# Designing a minibinder for a YARHG domain

The starting design is a helical minibinder of 91 residues that lays its second, third and fourth helices against a YARHG domain-containing protein from Pseudobutyrivibrio xylanivorans.

Target: MLKLKTYMEQVRECTDIAVYCYPIYDTDKRYYEASDFSDDPWIIINIAKNEIYARHGYIFTDPDLYDFFMGQLWYVPTVEAEDFDDSVFNEYERANLQLVSQLDKH

Starting design: SELERIAKELIEVVKELEKVKKNPTLKKAKKVHKKLAKVLIKLVLAIRKQAEEVGEEDPYVFVRKNPLAEAIYLTILASMSTARELIDENQ

Here is the predicted structure of the unmutated complex.
């Protein structure tokens, strides 16, 4: 079952197609702080972390992540996990990834 | 058009999915899920290309203006969810 998509539709009530057209956060354009995520459940923080990778074509091997991002109009899988190089991240992405990785302790 | 060609391909994959639903196996469910993913990649690339051709850099705006693109997209998402459920049920 597609747990991430189900959560967005049923709990967050994101039924507008816009939820499939944009990343949840602008992690490539601004610095975030822990307080920006304080009301977010683990599943949203996990998505925020992984969409930093997804912007750069990271191919997920986790079936829940794969199915979720494949449903996003902005995601095209192009880079195998073994070939992925974090040098593609800009300064915002690097800082935000460190932050959300600390918050995503599951 | 490219979207009409994608829609025809999707119809054939959905027919295959319906057959798998009647007599599911893990192998068949994985195969049809993979076919749906390939059709979805074709759609996303077609949407980006057609949006660029009309000067619409935002794929969301393009899809909202194109009922065929939206119908194909939503059908693929629903079909992939069904295929995933079959995979999970037959592990």
């Amino acid at each position: 079952m597609l747990k991430l998509k189900t959560y967005m539709e049923q709990v967050r009530e994101c039924t507008d197609i816009a939820v499939y057209c944009y990343p949840i956060y602008d992690t490539d354009k601004r610095y975030y702080e822990a307080s920006d995520f304080s009301d977010d459940p683990w599943i949203i923080i996990n998505i925020a972390k992984n969409e930093i990778y997804a912007r750069h074509g990271y191919i997920f091997t986790d079936p829940d992540l794969y199915d979720f991002f494949m449903g996003q109009l902005w995601y095209v899988p192009t880079v195998e996990a073994e070939d992925f190089d974090d040098s593609v991240f800009n300064e915002y992405e690097r800082a935000n990834l460190q932050l959300v990785s600390q918050l995503d302790k599951h | 058009s490219e979207l009409e060609r994608i829609a025809k391909e999707l119809i054939e994959v959905v027919k295959e999915l319906e057959k798998v639903k009647k007599n599911p196996t893990l192998k068949k469910a994985k195969k049809v899920h993979k076919k749906l993913a390939k059709v979805l990649i074709k759609l996303v690339l077609a949407i980006r290309k057609q949006a660029e051709e009309v000067g619409e850099e935002d794929p969301y705006v393009f899809v909202r203006k194109n009922p065929l693109a939206e119908a194909i997209y939503l059908t693929i998402l629903a079909s992939m969810s069904t295929a995933r459920e079959l995979i999970d049920e037959n592990q």

Helix 2 runs along target Met70, Leu73 and Val76, helix 3 covers the patch from target Ile17 to Tyr22, and helix 4 reaches target Tyr20, Asp67 and Gly71. All structures and binding changes described here come from computation, and none has been checked by experiment. Mutations are always in the binder, and each mutant is built on the running best and compared with it.

## Around target Asp67 and Tyr22

What does A37D + M80R do, given that binder Ala37 only grazes target Tyr66 and Met70, and binder Met80 only grazes target Asp67?

Prediction: The pair is predicted to boost binding and becomes the running best. Both new residues lie against target Met70, and Arg80 forms a salt bridge and a backbone hydrogen bond with target Asp67. That charge pairing is a plausible cause, though Asp37 may contribute.

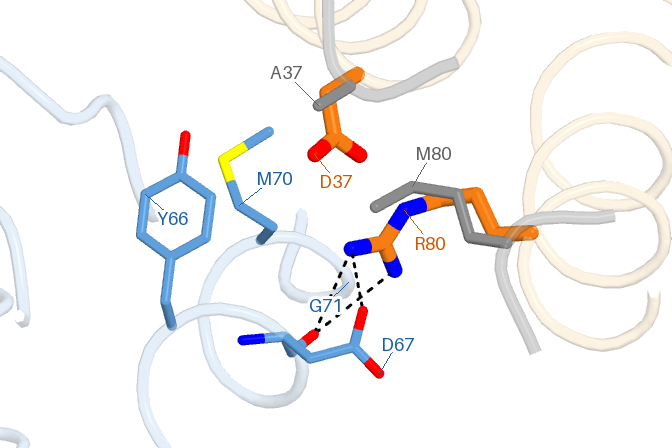
A37D + M80R near target Asp67 and Met70, with old side chains in gray, new ones in orange and target residues in blue. The close-ups each come from a single predicted structure, whose polar contacts are dashed; the text goes by what most predictions agree on, which may be fewer bonds.

Binder Tyr60 covers target Asp16, Ile17, Ala18, Cys21 and Tyr22, while binder Arg84 pairs with target Asp67. How does Y60V + R84S fare?

Prediction: Binding is predicted to stay about level, and the mutant is not kept. Val60 retains only target Cys21 and Tyr22, and Ser84 hydrogen-bonds to target Lys5. Neither large side chain appears essential.

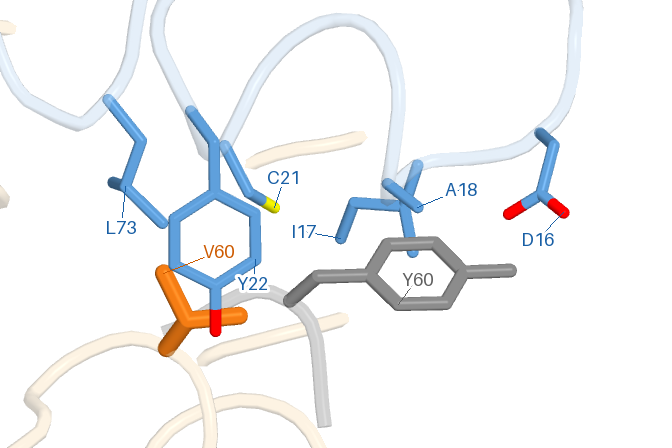
Y60V beside target Ile17, Cys21 and Tyr22.

## The target stretch from Met70 to Val76

Binder Leu40 rests on target Met70, and binder Val44 on target Leu73 and Val76. What follows from L40Y + V44K?

Prediction: This mutant is expected to be a stronger binder and becomes the running best. Tyr40 extends to target Gly71 and Leu73, while Lys44 hydrogen-bonds to the backbone of target Met70, Gln72 and Tyr75. Lysine probably suits this site because its long stem packs while its amine reaches backbone carbonyls.

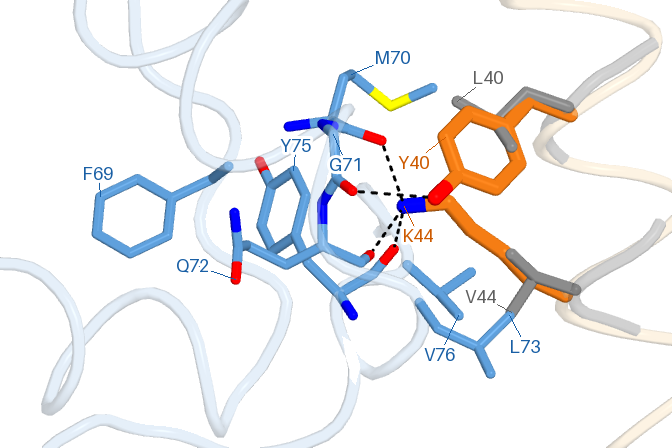
L40Y + V44K against target Met70, Gly71, Gln72 and Tyr75.

What if Y40Q + K44W replaces both of those binder residues, the ring by target Gly71 and the amine bonded to the target backbone?

Prediction: The change is predicted to impair binding severely and is dropped. Gln40 bonds to the backbone of target Met70 and Trp44 to that of Leu73, but the lysine's network is gone. Binder Arg48 also loses its bond to target Trp74, suggesting that the bulky ring disturbs its neighbors.

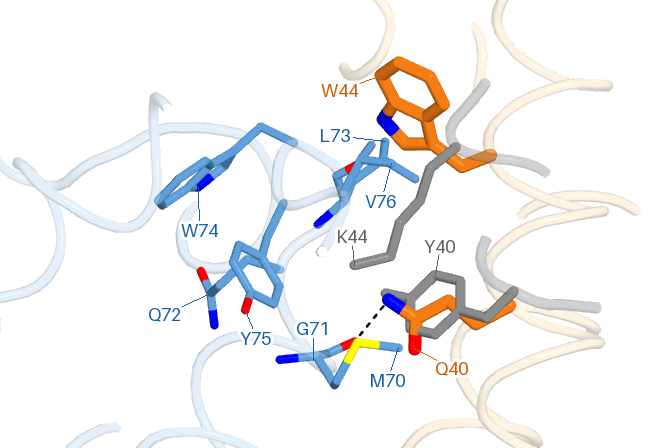
Y40Q + K44W beside target Met70, Leu73 and Trp74.

How does K44V + R80I fare, replacing the binder's lysine at the target backbone and its arginine at target Asp67?

Prediction: It is predicted to diminish binding and is set aside. Val44 touches only target Leu73, and Ile80 has no stable partner. Neither can donate a side-chain hydrogen bond, so either loss could be responsible.

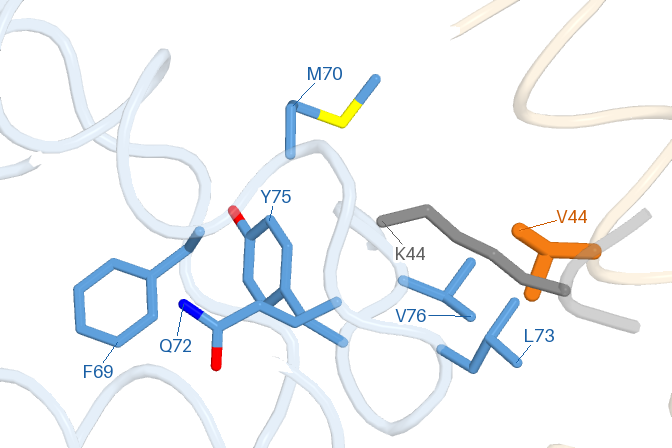
K44V near target Met70, Leu73 and Tyr75.

## Helix 4 and its neighbors across the interface

Binder Leu74 just brushes target Ile17, and binder Arg84 forms a salt bridge with target Asp67. What is the effect of L74V + R84I?

Prediction: The pair is predicted to be harmless but brings no gain, so the running best stands. Val74 still brushes target Ile17, while Ile84 loses contact. The salt bridge seems dispensable, perhaps because binder Arg80 already engages the same aspartate.

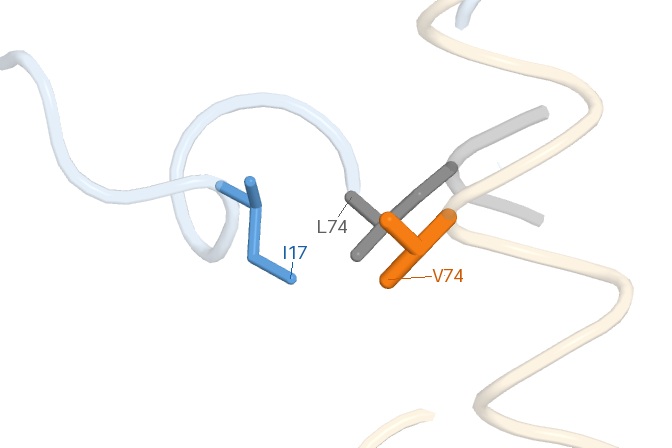
L74V near target Ile17.

## Helices 2 and 3

Binder Tyr40 and Lys44 both pack on target Met70 and bond to the nearby backbone. What happens with Y40F + K44F?

Prediction: A much weaker binder is expected, and it is discarded. No reliable bound arrangement emerges, so new contacts cannot be described. Losing both polar tips while adding bulk at position 44 may be the cause.

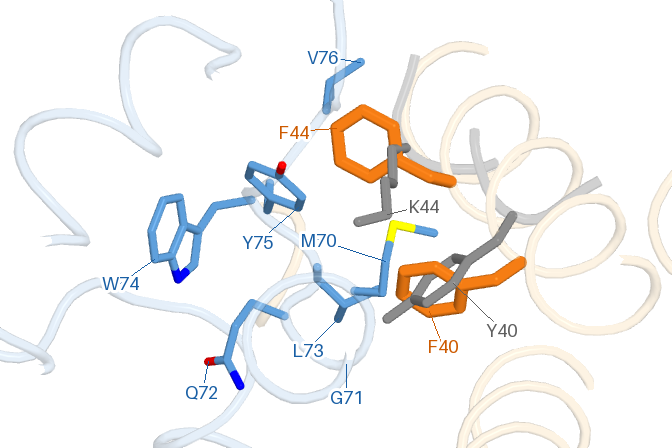
Y40F + K44F with the target stretch from Met70 to Val76.

Binder Asp37 lies on target Met70, near the like charge of target Asp67, and binder Tyr60 spans target Ile17, Ala18, Cys21 and Tyr22. What does D37T + Y60F do?

Prediction: It is predicted to be very harmful and is not kept. Thr37 and Phe60 preserve most of the packing, though binder Ile41 loses target Pro77 and binder Arg80 loses its backbone bond. The contacts do not explain so large a drop, particularly as valine was tolerated at position 60.

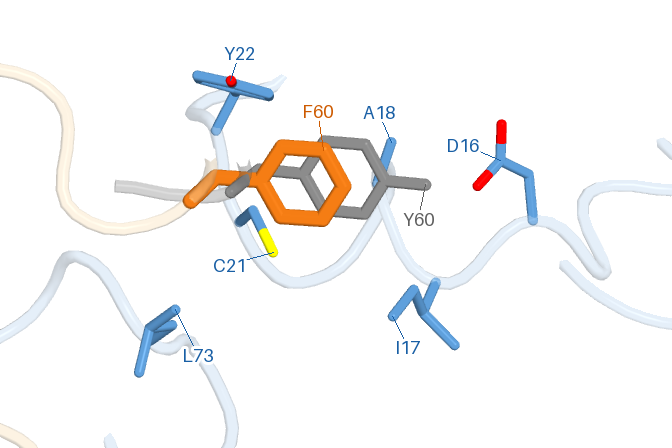
Y60F beside target Ile17, Cys21 and Tyr22.

Next to the backbone bonds of binder Lys44, binder Arg48 bonds to the backbone of target Trp74 and touches Val76. How does K44I + R48M compare?

Prediction: These mutations are predicted to impair binding and are left behind. Both new side chains touch only target Val76. Hydrophobic contact apparently cannot make up for the lost hydrogen bonds.

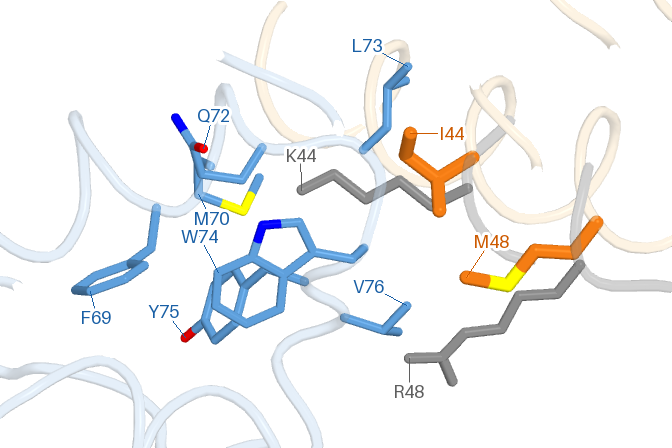
K44I + R48M near target Trp74, Tyr75 and Val76.

## Target Tyr20, Asp67 and Met70

What comes of K44N + L77V, which changes the binder's backbone-bonding lysine and its leucine on target Tyr20?

Prediction: Binding is predicted to diminish sharply, and the running best is unchanged. Asn44 bonds only to the backbone of target Leu73, and Val77 makes no lasting contact. Both are probably too short to reach the former partners.

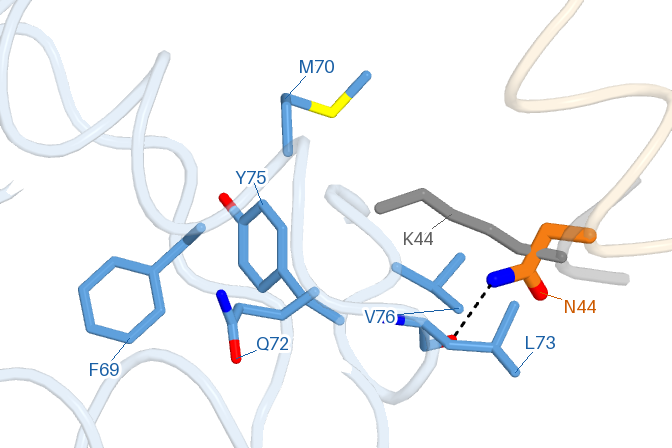
K44N near target Met70, Gln72 and Leu73.

Binder Arg80 and Arg84 each form a salt bridge with target Asp67. What does R80Y + R84M do?

Prediction: Little change in binding is expected, and the pair is not adopted. Tyr80 hydrogen-bonds to target Asp67 and lies against Met70, while Met84 touches Asp67. A neutral donor with good packing can apparently stand in for the charge.

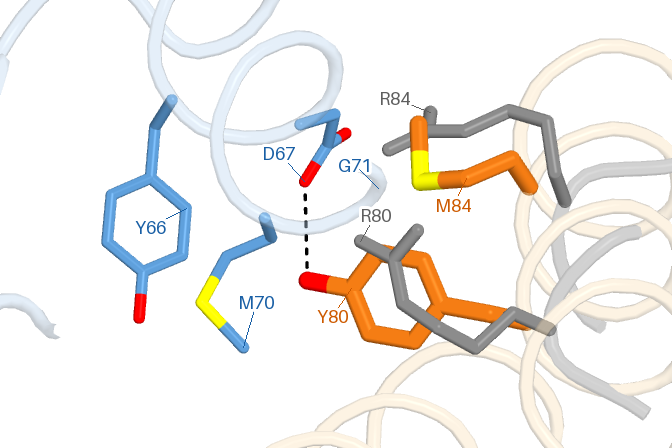
R80Y + R84M around target Asp67 and Met70.

Binder Asp37 sits on target Met70 near Asp67, and binder Glu70 hardly reaches target Ile17. How does D37E + E70K fare?

Prediction: It is expected to be a weaker binder and is dropped. Glu37 keeps target Met70 without the close like charge, and Lys70 packs on target Ile17. These seemingly favorable contacts leave the decline unexplained.

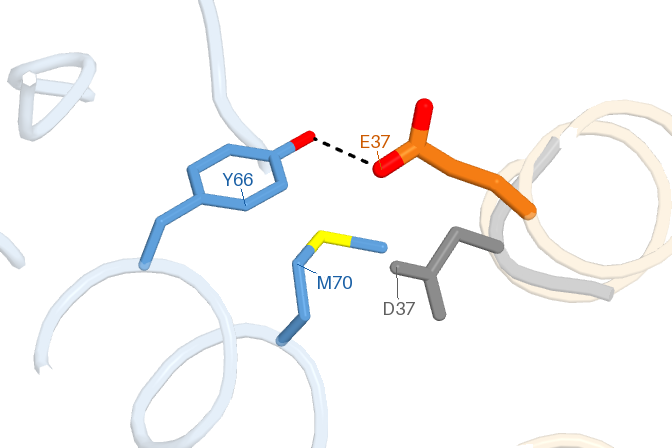
D37E near target Tyr66 and Met70.

## From target Trp74 across to Ile17

What about R48Q + L74V, where binder Arg48 engages target Trp74 and Val76, and binder Leu74 skims target Ile17?

Prediction: The mutant is predicted to be harmless, without displacing the running best. Gln48 only brushes its partners, and Val74 loses contact. Arg48 thus looks optional, which points to Lys44 as the likelier loss in K44I + R48M.

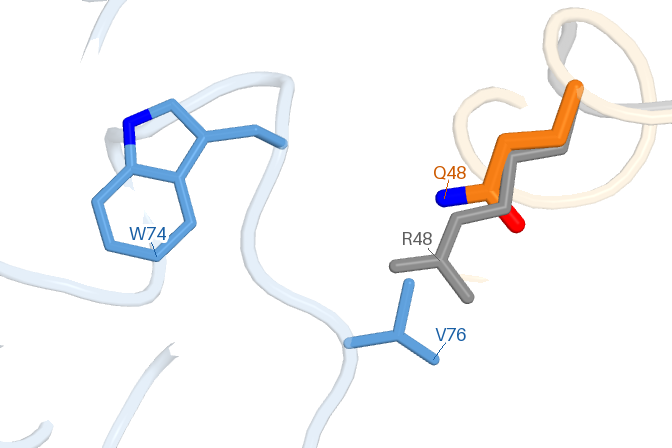
R48Q beside target Trp74 and Val76.

Binder Tyr40 touches target Met70, Gly71 and Leu73 and bonds to the Gly71 backbone, whereas binder Ser81 has no stable partner. What does Y40L + S81M do?

Prediction: It is predicted to improve binding and becomes the running best. Leu40 touches only target Met70, and Met81 makes no lasting contact. However, binder Tyr73 regains target Tyr20 and its bond to the Gly71 backbone, and binder Leu77 settles on target Gly71. The smaller leucine may leave room for helix 4, or methionine may stabilize that helix.

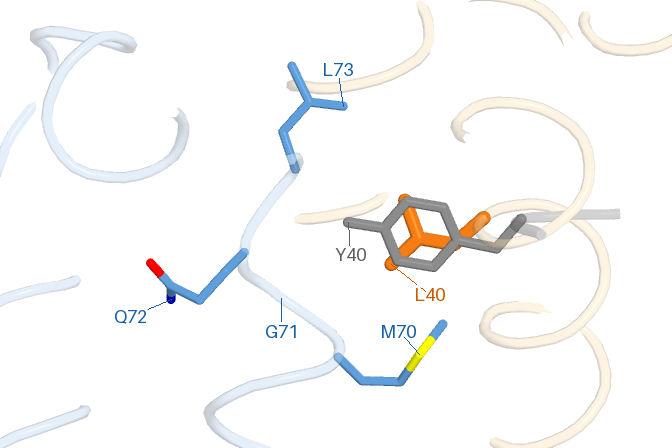
Y40L beside target Met70, Gly71 and Leu73.

Binder Lys44 still bonds to the backbone of target Met70, Gln72 and Tyr75, and binder Tyr60 lies on target Cys21 and Tyr22. What follows from K44T + Y60H?

Prediction: The pair is predicted to be highly harmful and is discarded. His60 keeps both partners and adds target Ala18, but Thr44 scarcely reaches the target. The lost lysine is the likelier cause, although histidine may share the blame.

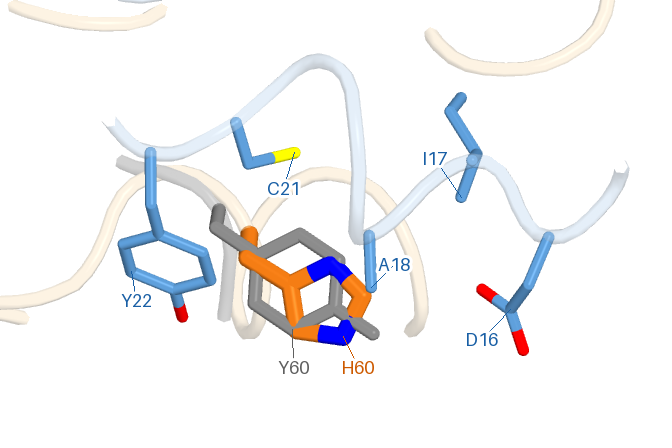
Y60H beside target Ala18, Cys21 and Tyr22.

Binder Arg64 rests on target Ile17, and binder Asp88 has no steady partner. What is the effect of R64K + D88E?

Prediction: Binding is predicted to be about the same, so the running best stays. Lys64 keeps target Ile17 and Glu88 remains unengaged, as seems reasonable for swaps that preserve charge.

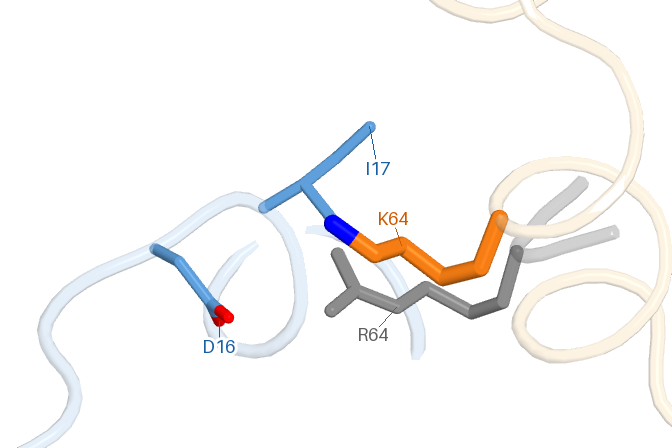
R64K near target Asp16 and Ile17.

## What the target wants from a binder

The best design overall carries A37D + V44K + M80R + S81M, with leucine restored at position 40. It is expected to be a far stronger binder than the start, and its interface is modelled with confidence.

Final design: SELERIAKELIEVVKELEKVKKNPTLKKAKKVHKKLDKVLIKLKLAIRKQAEEVGEEDPYVFVRKNPLAEAIYLTILASRMTARELIDENQ

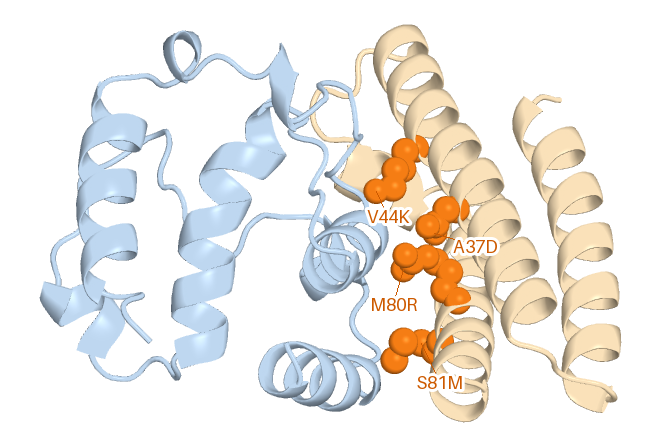
The final complex, with the target in pale blue, the binder in pale orange and side chains that differ from the start as orange spheres.

The predictions most clearly favor lysine at binder position 44, reaching the backbone of target Met70, Gln72 and Tyr75. Every mutant that replaced it with an aromatic, branched or short polar residue fared worse, though each also carried a second mutation.

At binder position 80, they favor a long hydrogen-bond donor that meets target Asp67 and packs on Met70, either arginine or, about equally, tyrosine. Binder Leu40 and Ile41 supply hydrophobic packing on target Met70, while binder Tyr73 and Leu77 cover target Tyr20 and Gly71. Tyr73 was never varied, so its role rests on contacts alone.

Binder positions 48, 64, 74, 84 and 88 tolerate some change. The predictions favor keeping Asp37 despite the nearby like charge, and avoiding phenylalanine or histidine at position 60 and valine at 77, although none of these effects was isolated.